Substitutions in a minibinder against a PAS domain-containing protein

The target, a PAS domain-containing protein from Steroidobacteraceae (possibly one domain of it): MVNDLADPRPVYIIDARDRIVFVNPAWSRFMAPARGHGPGLSEVLGRPIWNRIPEGVVRQLWELLYARVRAAGGSVFVPTRADRVDERRLIDIELTPLADGSIRHVCEPVWSEARPAVALLDPAYPRDERSLRCCMWCRRIQVRLGAWEEIEDAQQTLAIAAESSLPRLEPGACSTCKQSLLKTFPARVA

The starting binder, 63 residues long: GLEEEIEELRERIKELDERYGVEGLQKLYKAGNLEKFWEVHDAMKMAEYELRMALKERERRRQ

Co-folded model of the target and the binder:
């Protein structure tokens, strides 16, 4: 018997209509920014998860994953960078279908390491009209067509590390993560 | 049978962990070899999942 409320890992559940119906305390701590407060429960519970995932390729990939998990009846594991401004973090999100059409998400930490603060990830840092695509799974920045780099390298390649205002980050999917997600299928034991 | 499957899965997990482990996965990631990272990650997670399901079934049969 699993006690999601007391689980030290972030847990959240969406119902058959993709509404968030459960989050645990670890989730609330995980979603909080390095400075400030995370979303309140009234902003989250009962609302579609799609309010938190903008339209575009990222939403389309999550919709595909949810459809596959529900159809196959087995779990899927999605490695995902969940960096903070000063911390590289890799988590593994296990998506598990429940009998009522709900999907349970459990975020297992894989590794993390401290790093010098990266202004591109700081929501309080001034932004201008430029935008850069950031892969939502590996956190790499598109520096040119077909080329994605770790954020620290991207800052050097784009010569933006010392600027008083930075491009906005827009969600995207690099070709490697997109291809890997398209190949990800829940285990079905024959 | 089921016990043989469990032991085969334990051996596969042990081999993958000895060859890569968390440090090996992190090394692949940092080197930029994301395609290999996903491949190894998927292999490890699927073997671990299959073991978890096999252990669950064994516990069911023992009740």
């Amino acid at each position: 018997m699993v006690n999601d409320l007391a689980d030290p890992r972030p847990v959240y559940i969406i119902d058959a209509r993709d509404r968030i119906v459960f989050v645990n305390p670890a989730w609330s701590r995980f979603m909080a920014p390095a400075r400030g407060h995370g979303p309140g429960l009234s902003e989250v519970l009962g609302r579609p998860i799609w309010n938190r995932i903008p339209e575009g390729v990222v939403r389309q990939l999550w919709e595909l994953l949810y459809a596959r998990v529900r159809a196959a009846g087995g779990s899927v594991f999605v490695p995902t960078r969940a960096d903070r401004v000063d911390e590289r973090r890799l988590i593994d999100i296990e998506l598990t279908p429940l009998a009522d059409g709900s999907i349970r998400h459990v975020c297992e930490p894989v590794w993390s390491e401290a790093r010098p603060a990266v202004a591109l990830l700081d929501p309080a840092y001034p932004r201008d009209e430029r935008s850069l695509r950031c892969c939502m799974w590996c956190r790499r920045i598109q520096v040119r067509l077909g080329a994605w780099e770790e954020i620290e390298d991207a800052q050097q390649t784009l010569a933006i590390a010392a600027e008083s205002s930075l491009p906005r980050l827009e969600p995207g999917a690099c070709s490697t993560c997109k291809q890997s997600l398209l190949k990800t299928f829940p285990a079905r034991v024959a | 049978g089921l016990e043989e499957e469990i032991e085969e899965l334990r051996e596969r997990i042990k081999e993958l962990d000895e060859r890569y482990g968390v440090e090996g996965l992190q090394k692949l990631y940092k080197a930029g070899n994301l395609e290999k990272f996903w491949e190894v990650h998927d292999a490890m997670k699927m073997a671990e999942y299959e073991l978890r399901m096999a252990l669950k079934e064994r516990e069911r049969r023992r009740q």

The binder's second and third helices lie across target strands that carry F77, P79, R81, D92 and W111, and extend to a target helix around C177 and nearby loops. Each step makes one substitution in the parent sequence, the best design up to that point, and is compared with it. All structures and changes in binding here are computed, and none is measured.

Step 1. Binder M46, in the third helix, rests against A187 in a target loop. What does M46Q do?

Prediction: The modelled interface is about as good as before, and the parent sequence stays. Glutamine also rests on A187, which suggests that this contact does not depend on methionine.

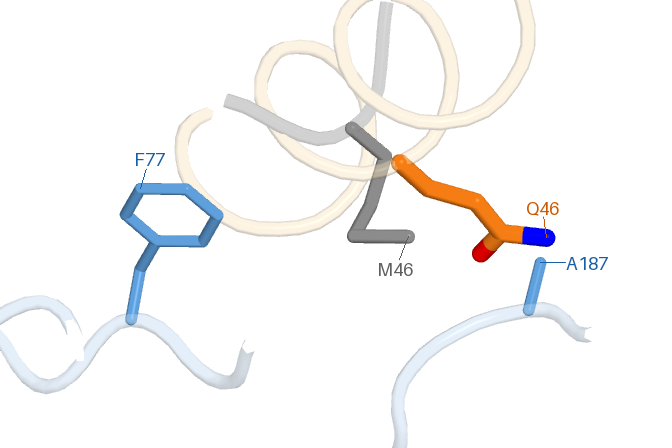
M46Q beside target F77 and A187, with the old side chain in gray, the new one in orange and target residues in blue. Only one of the repeated predictions is pictured each time, with dashes for its possible hydrogen bonds; the text follows the consensus of the predictions, so the two can differ.

Step 2. Binder E50, a turn further along, has no lasting contact with the target. What follows when E50R reverses its charge?

Prediction: Predicted affinity rises, and E50R enters the parent sequence. Arginine only grazes target A187, so the contacts do little to explain the gain.

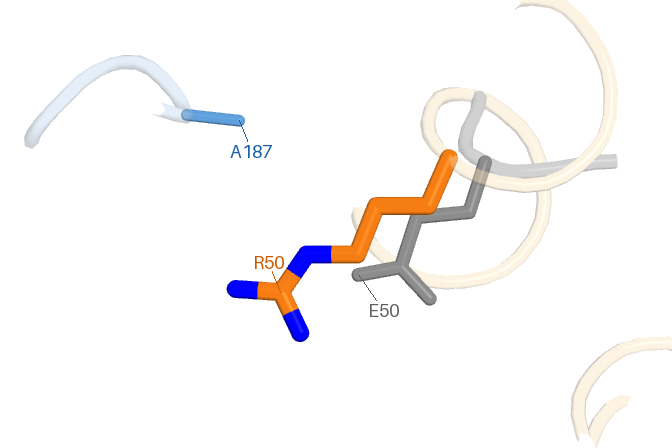
E50R near target A187.

Step 3. Binder W38, in the third helix, lies against target P79 and the helical residues C177, S180 and L181. How does the smaller ring of W38F fare?

Prediction: It scores below the parent sequence. Phenylalanine keeps most of these neighbors and adds target T176, but no longer reaches L181, while binder L34 loses target C138. The larger ring probably fills the space between strand and helix more fully.

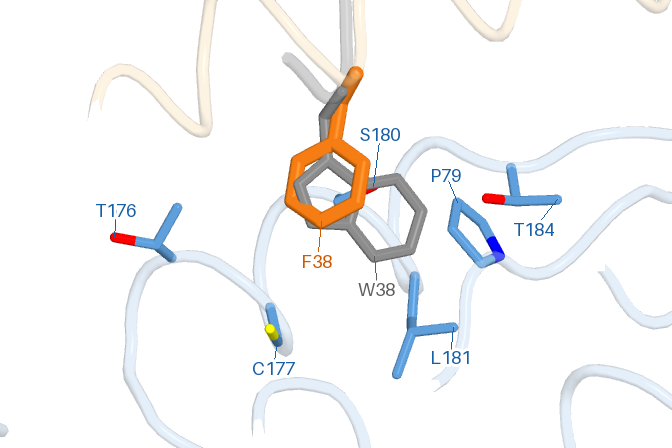
W38F among target P79, T176, C177, S180 and L181.

Step 4. Binder E35, early in the third helix, just brushes target T176. What is the effect of E35M?

Prediction: The predicted effect is positive, and M35 is carried forward. Methionine settles against T176 and Q179, and binder Y49 picks up target V189, though some contacts elsewhere lapse. A flexible, uncharged side chain may lie along the target helix more easily than a carboxylate, which prefers water.

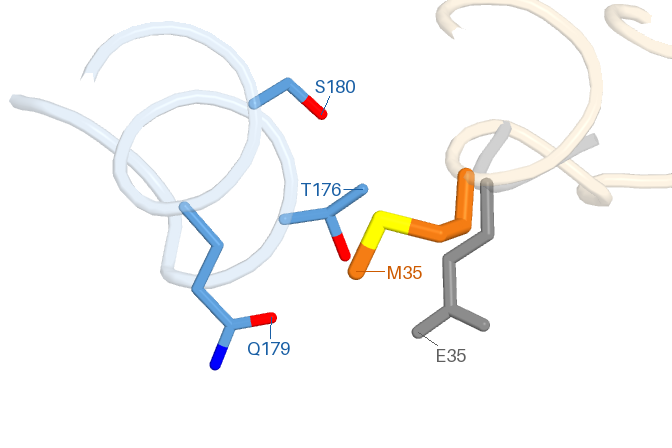
E35M beside target T176, Q179 and S180.

Step 5. Binder Y29, in the second helix, touches target R81, L90 and W111. What happens when Y29F removes its hydroxyl?

Prediction: Predicted affinity holds roughly level, so tyrosine stays. Phenylalanine contacts target R81, W111 and C138, and its backbone forms a hydrogen bond to target R140. The hydroxyl seems to contribute little.

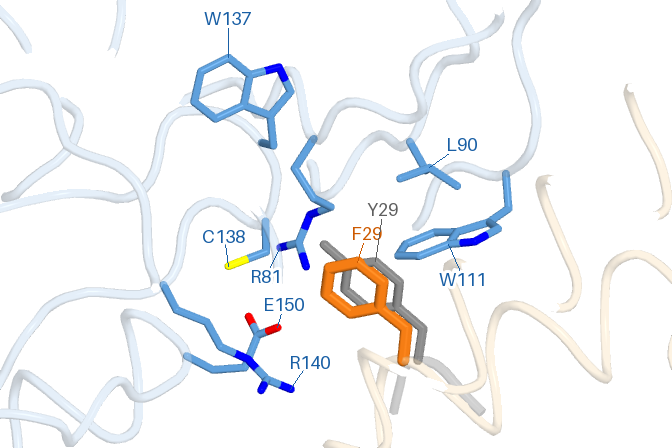
Y29F among target R81, L90, W111, C138 and R140.

Step 6. Binder W38 still spans target P79, C177, S180 and L181. What if W38I puts a branched aliphatic side chain there?

Prediction: The modelled interface deteriorates sharply, and tryptophan is retained. The binder docks differently, with isoleucine against target P79, L90, D92 and V110 and away from the target helix. Together with W38F, this suggests that tryptophan's breadth helps hold the binder in place.

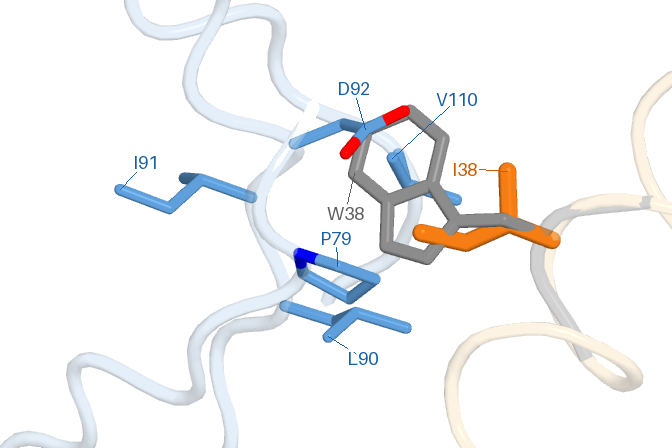
W38I with target P79, L90, D92 and V110, the old binder laid onto the new pose.

Step 7. Binder L34, early in the third helix, sits against target C138 and R140. How does L34V compare?

Prediction: It scores far below the parent sequence. Valine touches only target T176. It is probably too short to reach leucine's partners, and branching next to the backbone is generally less comfortable in a helix.

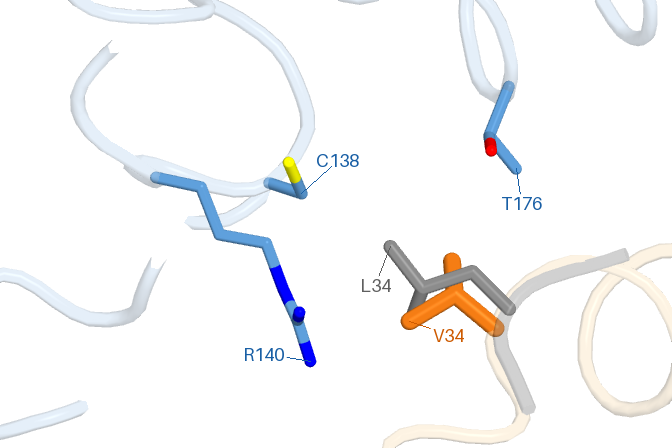
L34V beside target C138, R140 and T176.

Step 8. Binder M53, late in the third helix, leans on V189 in a target loop. What comes of M53W?

Prediction: The substitution is computed to be unfavorable and is dropped. Tryptophan still meets V189, and the binder even adds contacts elsewhere, so the contacts leave the decline unexplained.

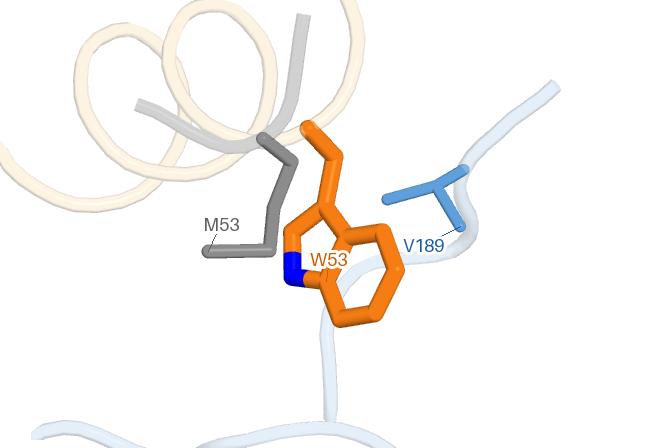
M53W next to target V189.

Step 9. Binder Y49, in the third helix, lies among target S75, F77, A187 and V189. What does removing its hydroxyl with Y49F do?

Prediction: Predicted affinity falls steeply, and tyrosine stays. Phenylalanine loses V189, and binder M46 parts from target F77. In some related models the tyrosine forms a hydrogen bond to the backbone of target S75, hinting at a polar role. The parent model lacks that bond, however, so the explanation is uncertain.

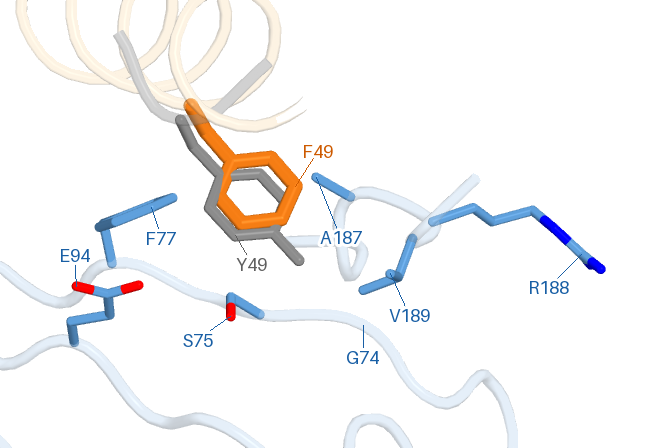
Y49F among target S75, F77, A187 and V189.

Step 10. Binder M53 remains against target V189. How does M53F turn out?

Prediction: The predicted effect is negative, and methionine is kept. Phenylalanine, like tryptophan, touches V189 and finds no further partner. A flexible chain may suit this loop better than a rigid ring, although the contacts do not show why.

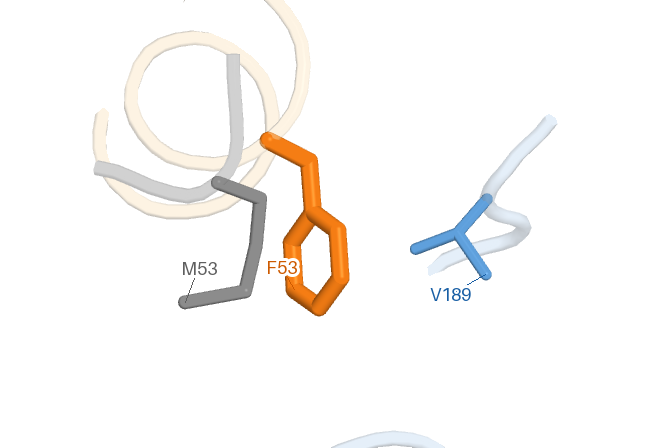
M53F next to target V189.

Step 11. Binder Y29 still contacts target R81, L90 and W111. What happens with the smaller, nitrogen-containing ring of Y29H?

Prediction: The modelled interface improves, and H29 joins the parent sequence. Histidine lies against target R81, W111 and C138 and bonds through its backbone to R140, all as phenylalanine does. It also forms a hydrogen bond to R81, which plausibly accounts for its advantage, since an uncharged histidine ring can accept such a bond from arginine.

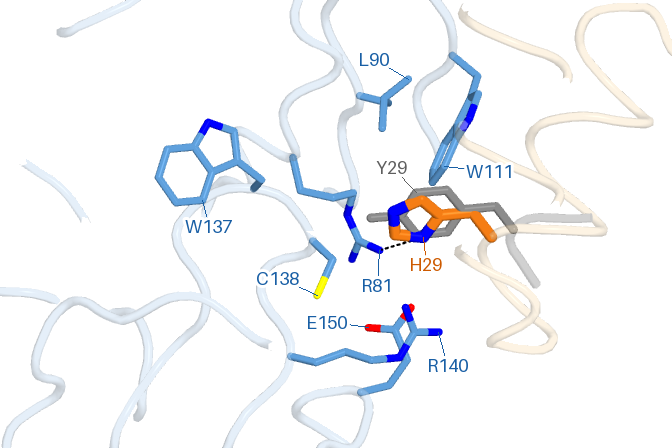
Y29H among target R81, L90, W111, C138 and R140.

Step 12. Binder D42, midway along the third helix, makes only glancing contact with target F77. What does D42Q change?

Prediction: The substitution is computed to be about neutral and is not adopted. Glutamine forms a hydrogen bond to the backbone of F77, but binder H41 loses contact with that residue. Binder R50 also loses a hydrogen bond that it makes to the backbone of target R188 in the parent model. The gains and losses may cancel.

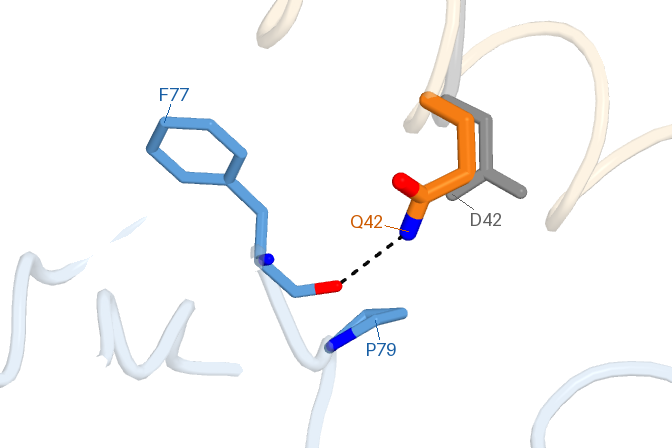
D42Q beside target F77 and P79.

Step 13. Binder L34 now rests on target C138 and T176. What is the result of L34S, with its small polar side chain?

Prediction: Predicted affinity falls, and leucine stays. Serine forms a hydrogen bond to target R140, but leucine's packing disappears, as does the bond from binder H29 to target R81. The new polar contact apparently cannot replace the nonpolar bulk.

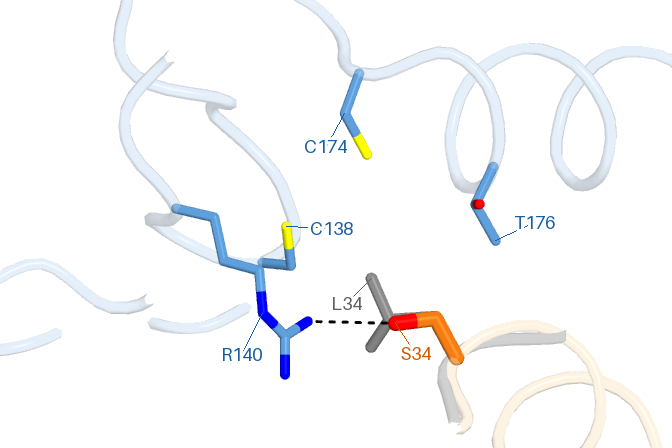
L34S among target C138, R140, C174 and T176.

Step 14. Binder H41, in the third helix, lies over target F77 and P79 and forms a hydrogen bond to D92. How does H41F fare?

Prediction: It scores about level with the parent sequence, which keeps histidine. Phenylalanine covers F77 and P79 and touches D92 without the hydrogen bond. The ring's packing may matter more here than its polarity.

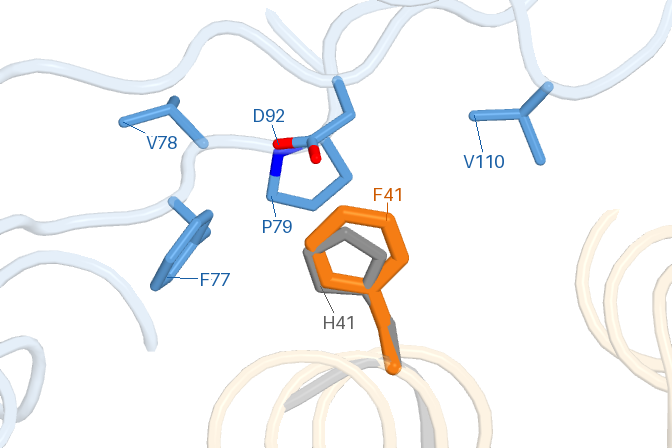
H41F over target F77, P79 and D92.

Step 15. With binder H29 in place and binder L34 against target C138 and T176, what does L34V do in this setting?

Prediction: The predicted effect is strongly negative, and leucine is retained. Valine keeps T176 but loses C138, and binder R50 loses its bond to the target backbone. Serine also loses C138 yet costs less, so valine's branched shape may add a penalty beyond its short reach.

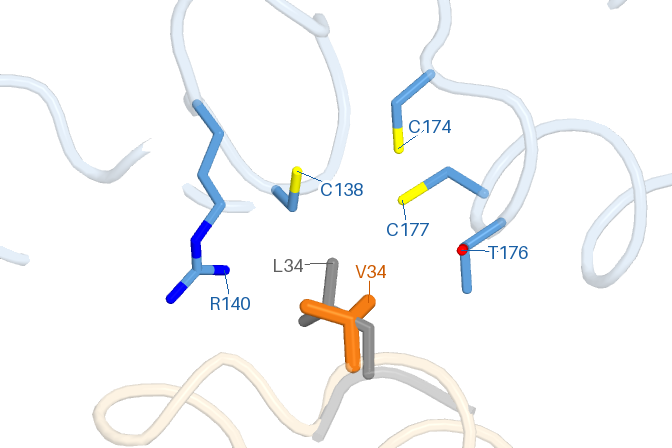
L34V among target C138, R140, C174, T176 and C177.

Step 16. Binder L25, in the second helix, lightly touches target V110 and W111. What happens when L25G removes its side chain?

Prediction: The substitution is computed to be highly unfavorable and is dropped. Glycine makes no lasting target contact, and the binder shifts on the site. Binder V22 comes off target W111, while binder Q26 and H29 lose their hydrogen bonds to target E113 and R81, respectively. Leucine probably supports the second helix, which flexible glycine may loosen.

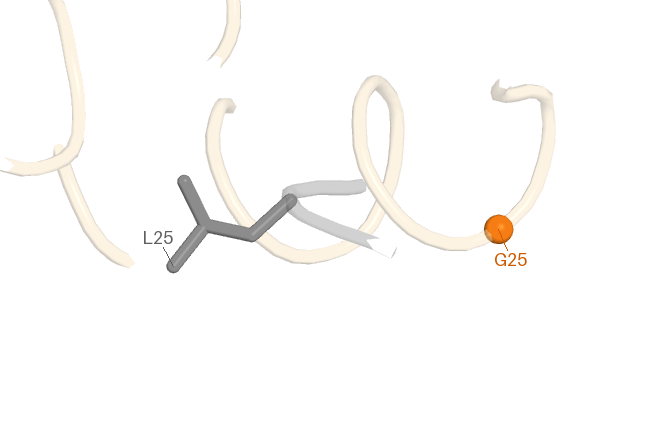
L25G, with the old binder laid onto the new pose.

The best design carries E35M, E50R and Y29H. Its predicted binding is far better than that of the starting binder, and its interface is modelled with confidence. Its sequence is: GLEEEIEELRERIKELDERYGVEGLQKLHKAGNLMKFWEVHDAMKMAEYRLRMALKERERRRQ

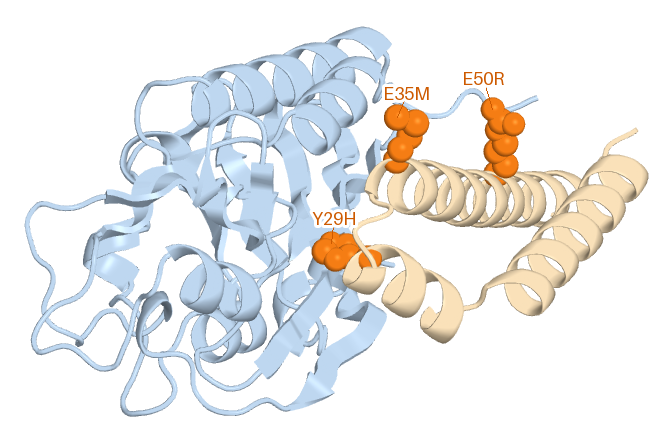
The whole final complex, with the target in pale blue, the binder in pale orange and the side chains that differ from the start as orange spheres.

What does this target want from a binder? The predictions favor a nonpolar and aromatic face on the binder's third helix: leucine at 34 to reach target C138, tryptophan at 38 between target P79 and the target helix, and tyrosine at 49 beside target S75 and F77. Binder F37 lies against target P79 and L90 but is not varied, and position 41 accepts histidine or phenylalanine.

Around that face, the predictions favor histidine at binder position 29 to bond with target R81, methionines at 35 and 53 against target T176 and V189, and arginine over glutamate at 50. Binder K30, K45 and R52 form modelled salt bridges with target E113, D92 and E94, respectively, though their contribution is untested. Glutamine at 42 or 46 makes little predicted difference.

The predictions weigh against valine or serine at binder position 34, smaller side chains at 38, loss of the hydroxyl at 49 and aromatic rings at 53. They also disfavor glycine at 25, where a leucine with little target contact of its own appears to keep its neighbors in position.